The target is the flagellar basal body rod protein FlgC from Buchnera aphidicola.

Target sequence: MSLMNILKICESSLKVESEKIRIHTNNLSNSESIEFKNGKYYPYTAKMAILESCKNNENIYEGVKIKKIVNIKDPYKKVYNPSHPLSDSNGYLKLPNVNFLNETLKCLEAHRRYEANLEILKATKNIIMKTLSISD

Starting minibinder sequence: MSKEQKKLMEQFLKLVKEYYPGFDADKFKREFDKEYEKAGGKMTKAEFNKAMVKILNKLMEESQ

The two are predicted to dock like this:
């Protein structure tokens, strides 16, 4: 595995983990948000990333990328709140299906992976810079 | 804070410390108290969640 391949893997991972932090941060920030779309009110739909691997022509792993960002399965929960203006005729309000501790866990996992890849990236760049400095 | 918010804070800090045993929970609480005071001494569930994750991300970035 070349130093350049290590850089590609680390840089791709940093981008993915940074985006996952953003996605799950937004889920937490919008845990009670309601959007206006097409003349109707809809609760915020929590998102998740779908990942895919990247490989070169020799089928060697070169990193990861986000394939797409999708709505979670079952994006809404119903809460009894008959006094809320947007509640239905039975007194139920649709809210985003966001679990605070689960989304927090996703952020922590992403931060941990970001930090690990950043350490490898820094070490790899230092080796490359020392090699180029000798040649320079 | 409400009883529900206090319980959630406790669960949150337990989870964070499990991932990061050296996590400075006292610094987190000080930062949260500043946000709570800026919000006027009470928060909705959404405001609470937003403040919690904002401070978490800030402290994680500072440790990198």
């Amino acid at each position: 595995m070349s130093l350049m391949n290590i850089l590609k893997i680390c840089e791709s991972s940093l981008k993915v983990e940074s985006e996952k932090i953003r996605i799950h941060t937004n889920n937490l920030s919008n845990s009670e948000s309601i959007e206006f779309k097409n003349g109707k009110y809809y609760p915020y739909t929590a998102k998740m990333a779908i990942l895919e691997s990247c490989k070169n022509n020799e089928n060697i792993y070169e990193g990861v990328k986000i394939k797409k960002i999708v709505n979670i399965k079952d994006p809404y929960k119903k809460v009894y709140n008959p006094s809320h203006p947007l509640s239905d005729s039975n007194g139920y309000l649709k809210l985003p299906n966001v679990n605070f501790l689960n989304e927090t866990l996703k952020c922590l996992e992403a931060h941990r992976r970001y930090e690990a890849n950043l350490e490898i990236l820094k070490a790899t760049k230092n080796i490359i810079m020392k090699t180029l400095s000798i040649s320079d | 804070m409400s009883k529900e918010q206090k319980k959630l804070m406790e669960q949150f800090l337990k989870l964070v410390k499990e991932y990061y045993p050296g996590f400075d929970a006292d610094k987190f609480k000080r930062e949260f108290d500043k946000e709570y005071e800026k919000a006027g001494g009470k928060m909705t569930k959404a405001e609470f969640n937003k403040a919690m994750v904002k401070i978490l991300n800030k402290l994680m970035e500072e440790s990198q």

Every structure and binding outcome here comes from a computed prediction, not a measurement.

If the starting design acquires Q11W/L15T/N49M, which way does binding move? Sharply downward, by prediction. The binder's Gln11 lies against target Leu101, and its Leu15 against target Thr104, Leu105 and Leu108. Its Asn49 hydrogen-bonds to target Ser31 and touches Phe100. Threonine offers less nonpolar surface than leucine, and methionine lacks asparagine's amide. Either loss could matter, but the variant has no reliable modelled placement to inspect.

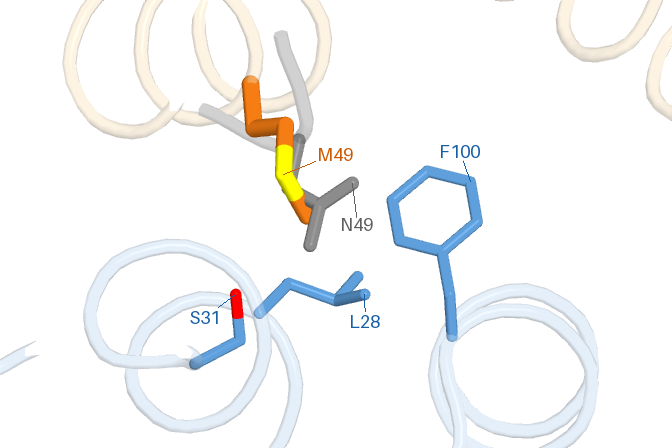
N49M beside target Leu28, Ser31 and Phe100, with the old side chain in gray, the new one in orange and target residues in blue. The close-ups each come from a single predicted structure, whose polar contacts are dashed; some don't hold up in repeat predictions, and the text doesn't count them.

Does Y20F/A46G/Q64F strengthen or weaken the complex? It is predicted to weaken it greatly. The binder's loop residue Tyr20 rests on target Leu108 and Arg112 and hydrogen-bonds to the Arg112 backbone. Binder Ala46 and Gln64 touch target Glu32 and Tyr114, respectively. Losing the tyrosine hydroxyl is a plausible cost, though the new geometry is uncertain and the changes cannot be separated.

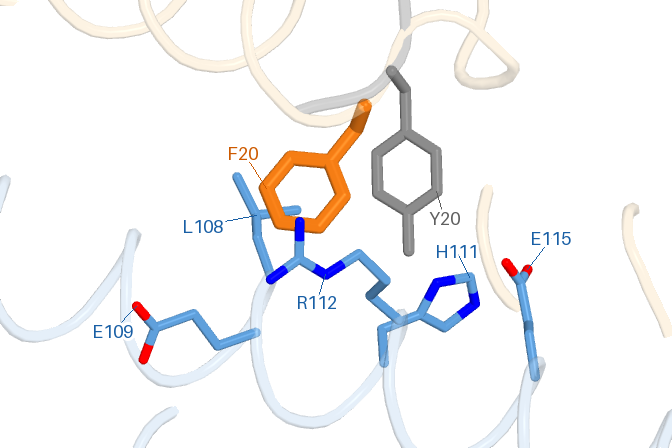
Y20F among target Leu108, His111, Arg112 and Glu115.

Should we welcome Q11W/Y20K/M60L or worry about it? Worry, since predicted binding is far worse. These binder positions normally meet target Leu101, the Leu108 and Arg112 pair, and His111, respectively. Lysine replaces a broad ring with a flexible positive chain that Arg112 might repel, although no dependable structure confirms this.

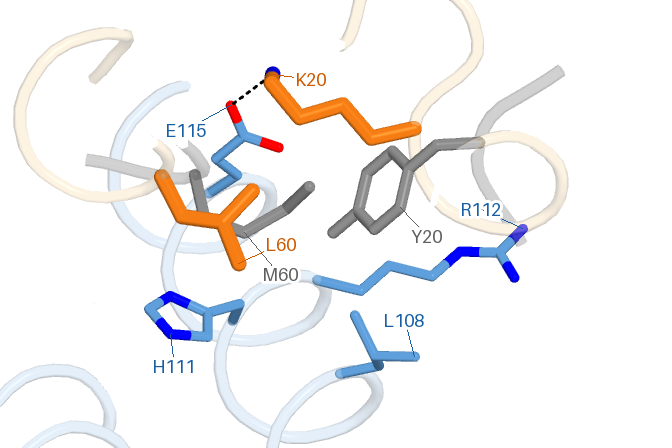
Y20K and M60L with target Leu108, His111, Arg112 and Glu115.

Following V16F, how does the binder compare with the best design so far? It is expected to bind much less well, and it finds no clear seat on the target. Val16, on the binder's first helix, sits against target Leu108. Phenylalanine is also nonpolar, so the likely trouble is fitting a large ring into a valine's space.

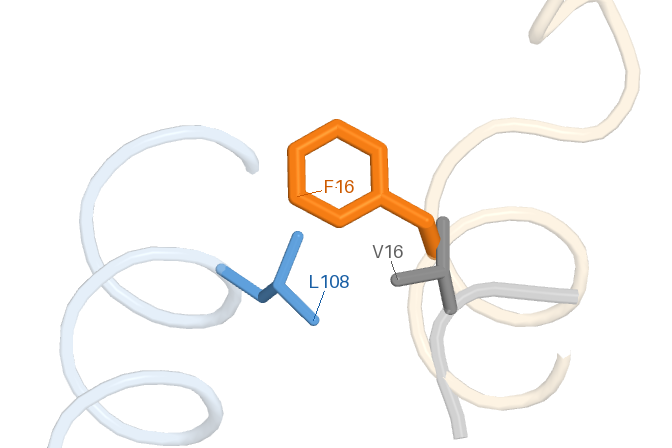
V16F next to target Leu108.

What is the verdict on Y19R/A46P/L56V? Very unfavourable, with much weaker predicted binding and no trustworthy arrangement. Binder Tyr19 covers target Leu105, Leu108, Glu109 and Arg112, with hydrogen bonds to Glu109 and Arg112. Arginine gives up that aromatic face. Proline may also disturb the binder's third helix near target Glu32, and valine at 56 may fall short of target Leu108.

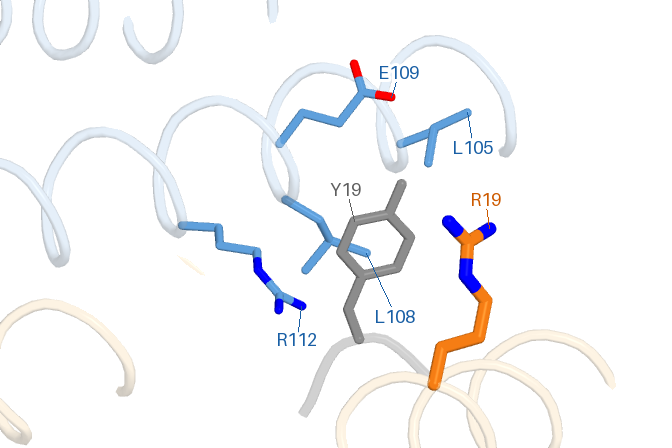
Y19R laid onto the earlier design's pose, with target Leu105, Leu108, Glu109 and Arg112.

How does N49G look for binding? Poor, with a large predicted loss. Glycine removes the binder side chain that bonds to target Ser31 and leans on Phe100, and it can loosen a helix too. The altered complex cannot be modelled reliably, but this single change suggests that Asn49 matters.

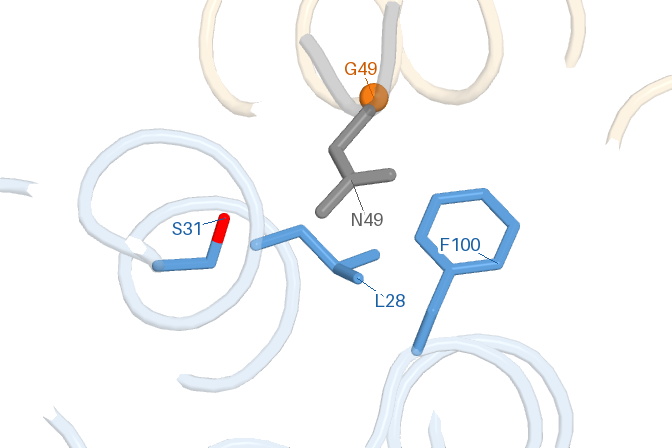
N49G near target Leu28, Ser31 and Phe100.

Suppose the next round adds Q11K/Y36F: where does binding go? Downward, according to the prediction. Binder Lys11 touches target Leu101 as glutamine does, and binder position 36 has no lasting target contact before or after. Binder Lys45 is no longer close to target Lys77, which should if anything ease repulsion. The contacts do not explain the decline.

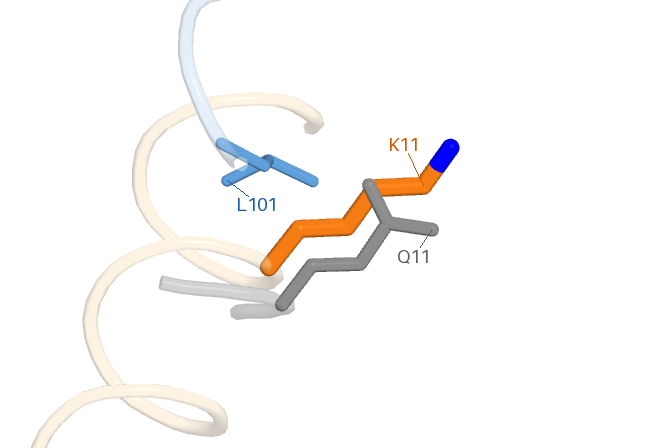
Q11K beside target Leu101.

Is the complex stronger or weaker with L8F/F12R/Y20L? Far weaker, as computed, with no well-defined arrangement. Binder Leu8 and Phe12 normally share target Phe100 and reach Leu101 and Thr104, respectively. Putting arginine's charge in this largely oily patch is probably costly, but the binder's Tyr20 ring disappears at the same time, so the cause stays open.

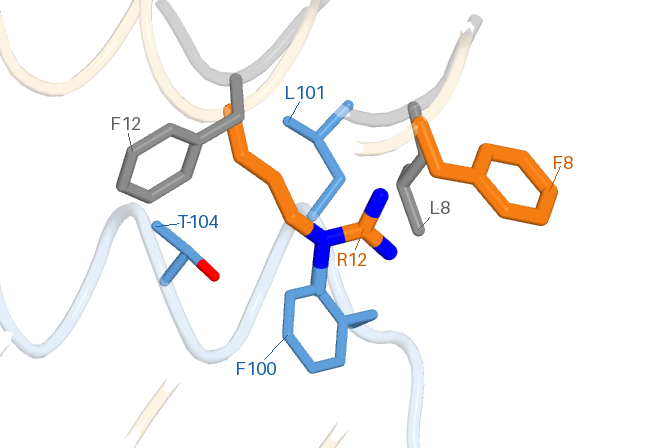
F12R and L8F against target Phe100, Leu101 and Thr104.

Is Y20L alone grounds for hope or for concern? Concern, because predicted binding falls steeply. Binder Leu20 still reaches target Leu108, but loses tyrosine's contact with Arg112 and the hydrogen bond to its backbone. Being nonpolar seems insufficient here without tyrosine's reach and polar tip.

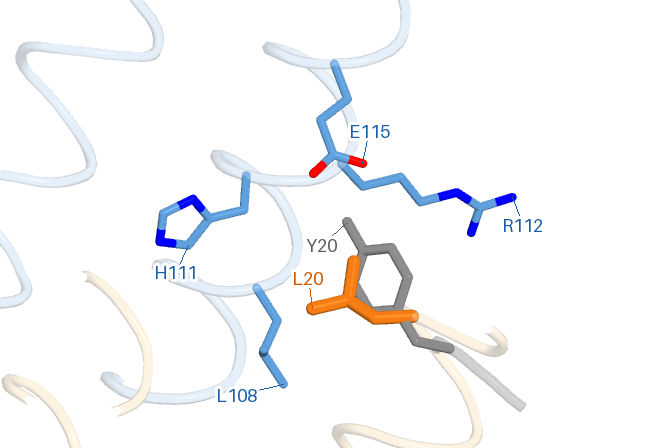
Y20L with target Leu108, His111, Arg112 and Glu115.

After V16I, how does binding compare with that of the best design so far? It is predicted to be worse. Binder Ile16 keeps the contact with target Leu108, while binder Lys45 again leaves the vicinity of target Lys77. Neither explains the loss. Together with the larger penalty for phenylalanine, though, it suggests little spare room at position 16.

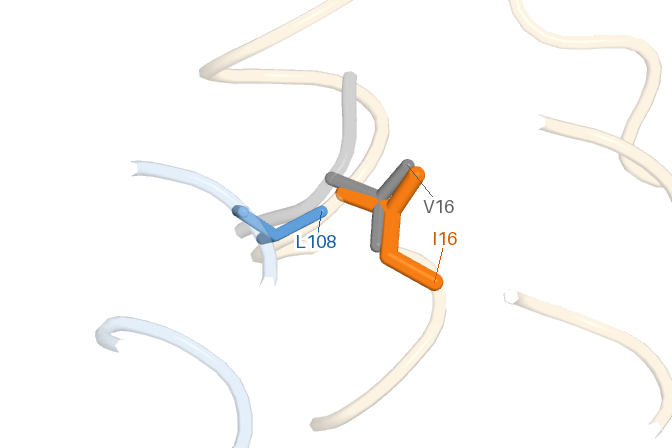
V16I next to target Leu108.

What verdict does M60L earn? Favourable: predicted binding improves. Leucine on the binder's third helix keeps methionine's contact with target His111, and binder Tyr20 gains a hydrogen bond to target Glu115. The shorter, less flexible side chain may let this region settle better. M60L is carried forward, and its presence in the third round shows how a useful change can hide in a losing combination.

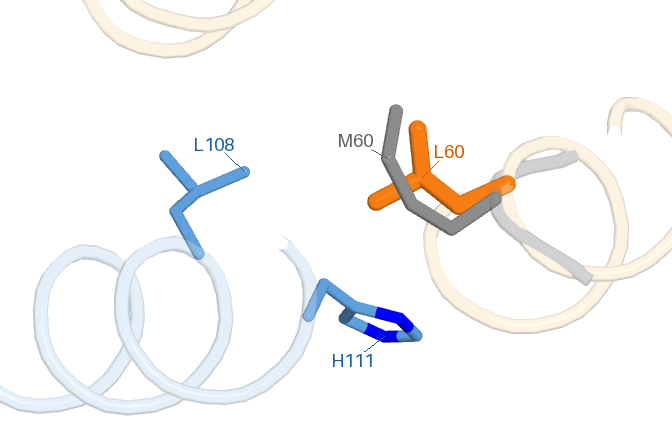
M60L beside target Leu108 and His111.

How does S2T/Y19W/A46G look on top of that? Promising, with better predicted binding. Binder Trp19 spreads a larger ring over the same target residues, Leu105, Leu108, Glu109 and Arg112. Where binder Ala46 only grazes the target, Gly46 makes a backbone hydrogen bond to target Glu32. Binder position 2 has no persistent contact either way. The ring and the new bond may both help, and all three changes are kept.

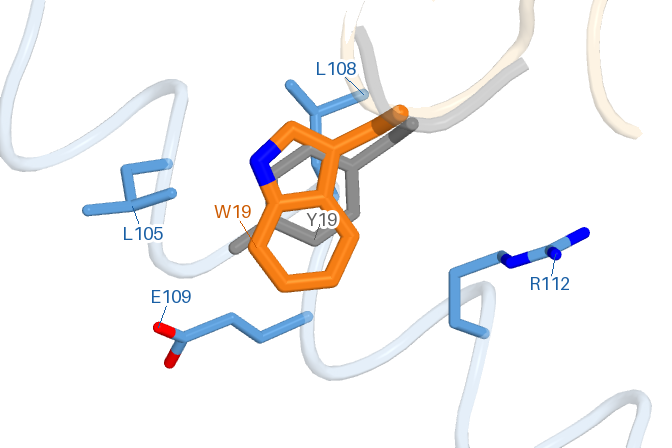
Y19W over target Leu105, Leu108, Glu109 and Arg112.

If this design now takes on N49W/L56Y/L60Y, which way does binding shift? Far downward, in the prediction. The binder loses the Asn49 amide that bonds to target Ser31, and the leucines facing target Leu108 and His111 become bulky rings. Crowding along the third helix is a reasonable guess, since the new contacts cannot be established.

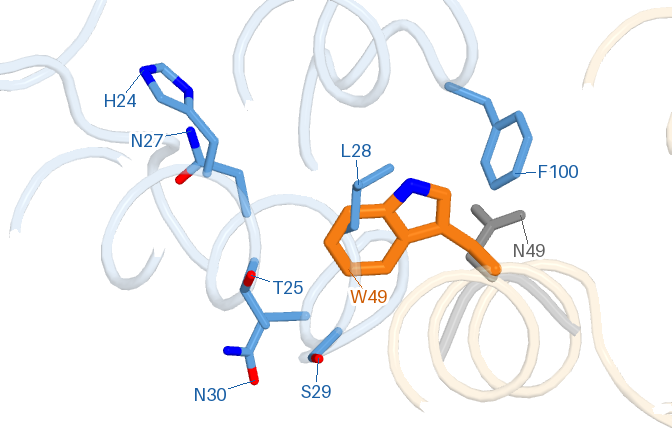
N49W laid onto the earlier design's pose, with target Thr25, Leu28, Ser29 and Phe100 among the residues drawn.

Does L8F/V53S tighten or loosen the complex? It loosens the modelled complex greatly, leaving the binder's position unclear. Binder Val53 normally contacts target Thr25 and Leu28, and serine offers them less nonpolar surface. Phenylalanine at 8 might also crowd target Phe100 and Leu101. Neither change is tested alone.

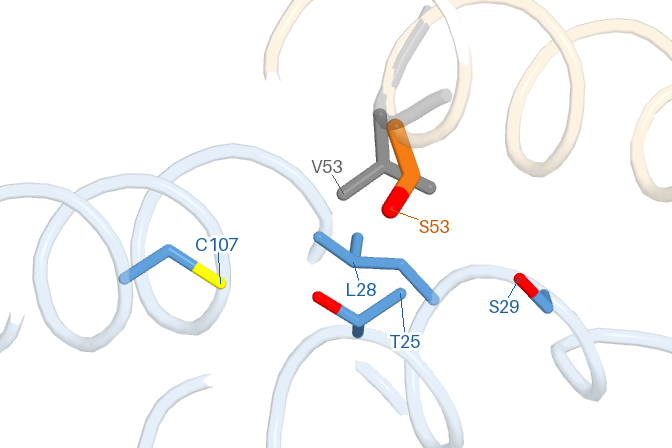
V53S laid onto the earlier design's pose, with target Thr25, Leu28, Ser29 and Cys107.

Should W19K/Y20E/K50R reassure us or trouble us? It should trouble us, as binding is predicted to worsen severely. The binder loses both rings that cover target Leu108 and Arg112. Its Glu20 could also repel target Glu115, tyrosine's hydrogen-bond partner. Arginine at 50, near target Ser29, looks milder, but no credible structure is available to check.

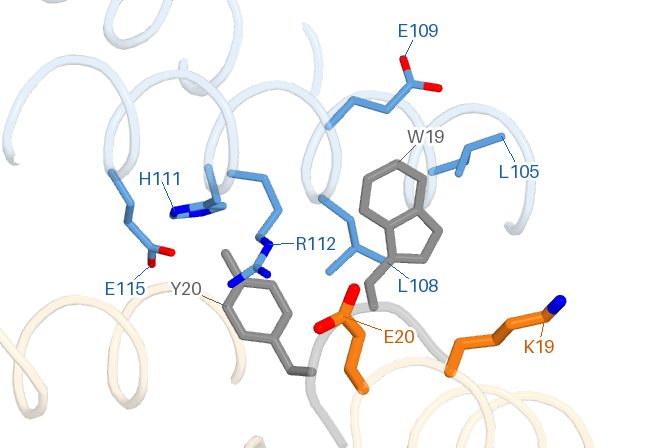
Y20E and W19K laid onto the earlier design's pose, with target Leu105, Leu108, Arg112 and Glu115.

With W19M/G46K/K50R, how does the binder stand against the best design so far? Its predicted binding is weaker. Binder Met19 still touches target Leu105, Leu108 and Glu109, but trades packing against Arg112 for a backbone hydrogen bond. Binder Lys46 bonds to target Ser33 in place of glycine's bond to Glu32, and binder Arg50 adds a bond to the target's Ser29 backbone. Meanwhile, binder Tyr20 and Gln64 lose their bonds to target Glu115. The gains apparently fail to cover the losses.

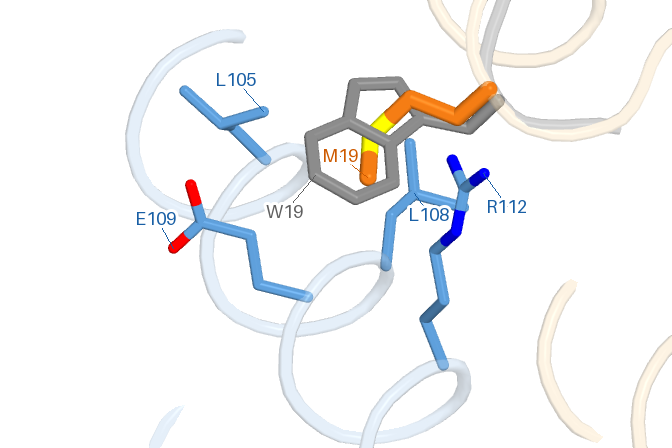
W19M over target Leu105, Leu108, Glu109 and Arg112.

What is the judgement on L8E/V16L/L60I? Strongly unfavourable for predicted binding, with no settled placement. Glutamate brings charge to a binder position facing target Phe100 and Leu101. Leucine enlarges the size-sensitive position 16, and isoleucine alters the shape presented to target His111. Any of these could contribute.

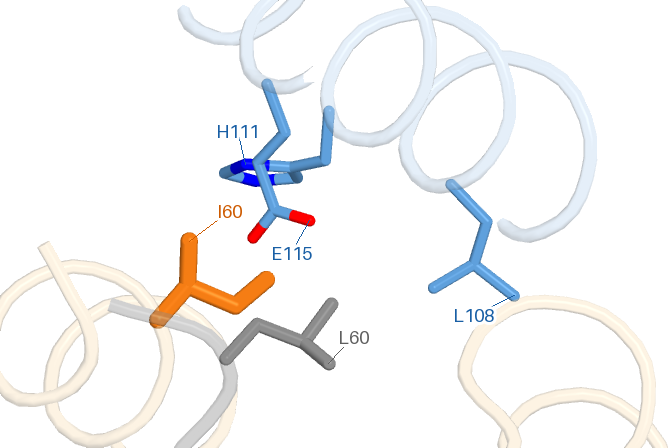
L60I near target Leu108, His111 and Glu115.

How are the prospects for L15Y/W19K/N57T? Poor, as computed binding deteriorates sharply. Tyrosine may be too large for binder Leu15's place against target Thr104, Leu105 and Leu108, while lysine removes the neighbouring ring. Threonine may not reproduce binder Asn57's hydrogen bonds to target Thr25 and His111. The modelled complex is too uncertain to choose among these explanations.

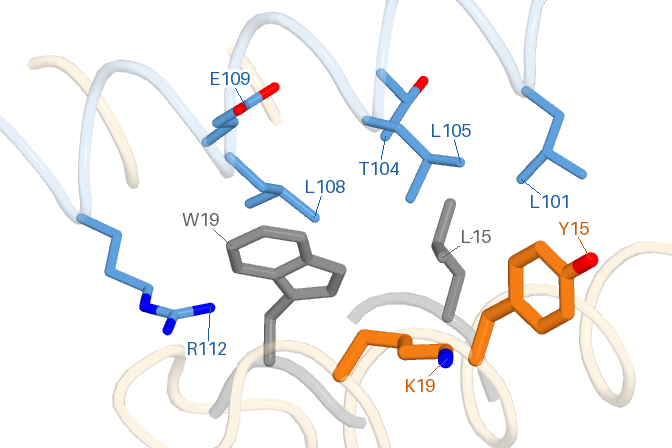
L15Y and W19K with target Thr104, Leu105, Leu108, Glu109 and Arg112.

If the best design so far acquires V53A/N57Y, where does binding head? Upward, by prediction, and both changes are kept. Binder Tyr57 gives up asparagine's bonds to target Thr25 and His111, instead lying along Ile21, Arg22 and Thr25 and hydrogen-bonding to Arg22. Binder Ala53 touches target Leu28 and Ser29 rather than Thr25 and Leu28, perhaps making room for the ring, though neither change can be credited alone.

Other contacts shift too. Binder Lys45 gains a salt bridge with target Glu32, binder Ser63 bonds to target His111, and binder Tyr20 exchanges target Leu108 for His111. Binder Gly46 loses its bond to target Glu32, and binder Lys50 leaves target Ser29.

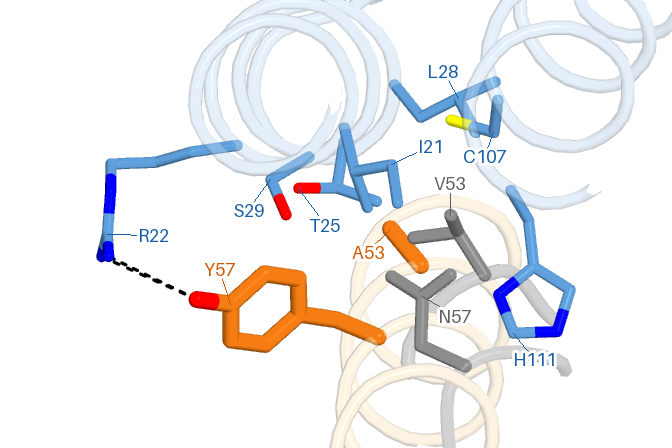
N57Y and V53A with target Ile21, Arg22, Thr25, Leu28, Ser29 and His111.

The best design overall carries S2T/Y19W/A46G/V53A/N57Y/M60L. It has a confidently modelled interface and is predicted to bind far better than the start.

Final sequence: MTKEQKKLMEQFLKLVKEWYPGFDADKFKREFDKEYEKAGGKMTKGEFNKAMAKILYKLLEESQ

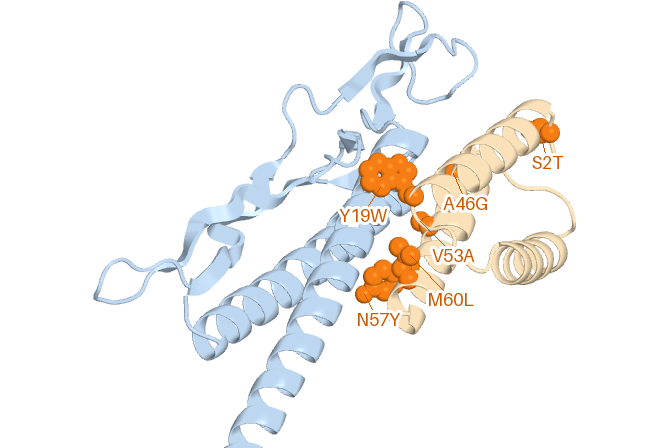
The whole final complex, with the target in pale blue, the binder in pale orange and side chains that differ from the start as orange spheres.

Against FlgC, the predictions favor a first helix that covers the target's nonpolar Phe100, Leu101, Leu105 and Leu108. Binder Leu8, Phe12, Leu15 and a compact Val16 do this, while a broad ring at 19 extends toward target Glu109 and Arg112. Tyrosine is preferred at binder position 20, where every variant that replaces it fares far worse.

On the binder's third helix, they favor Asn49's amide at target Ser31, leucine at 60 against target His111, and a small residue at 53 paired with tyrosine at 57, reaching target Ile21, Arg22 and Thr25. The positive charge of binder Lys45 complements target Glu32.

They disfavor enlarging binder position 16, stripping the side chain from 49 and swapping Tyr20 for leucine. Less certainly, because the evidence comes from combined changes, they also argue against charge at binder positions 8, 12, 19 and 20, and against placing large rings at 49, 56 and 60 together.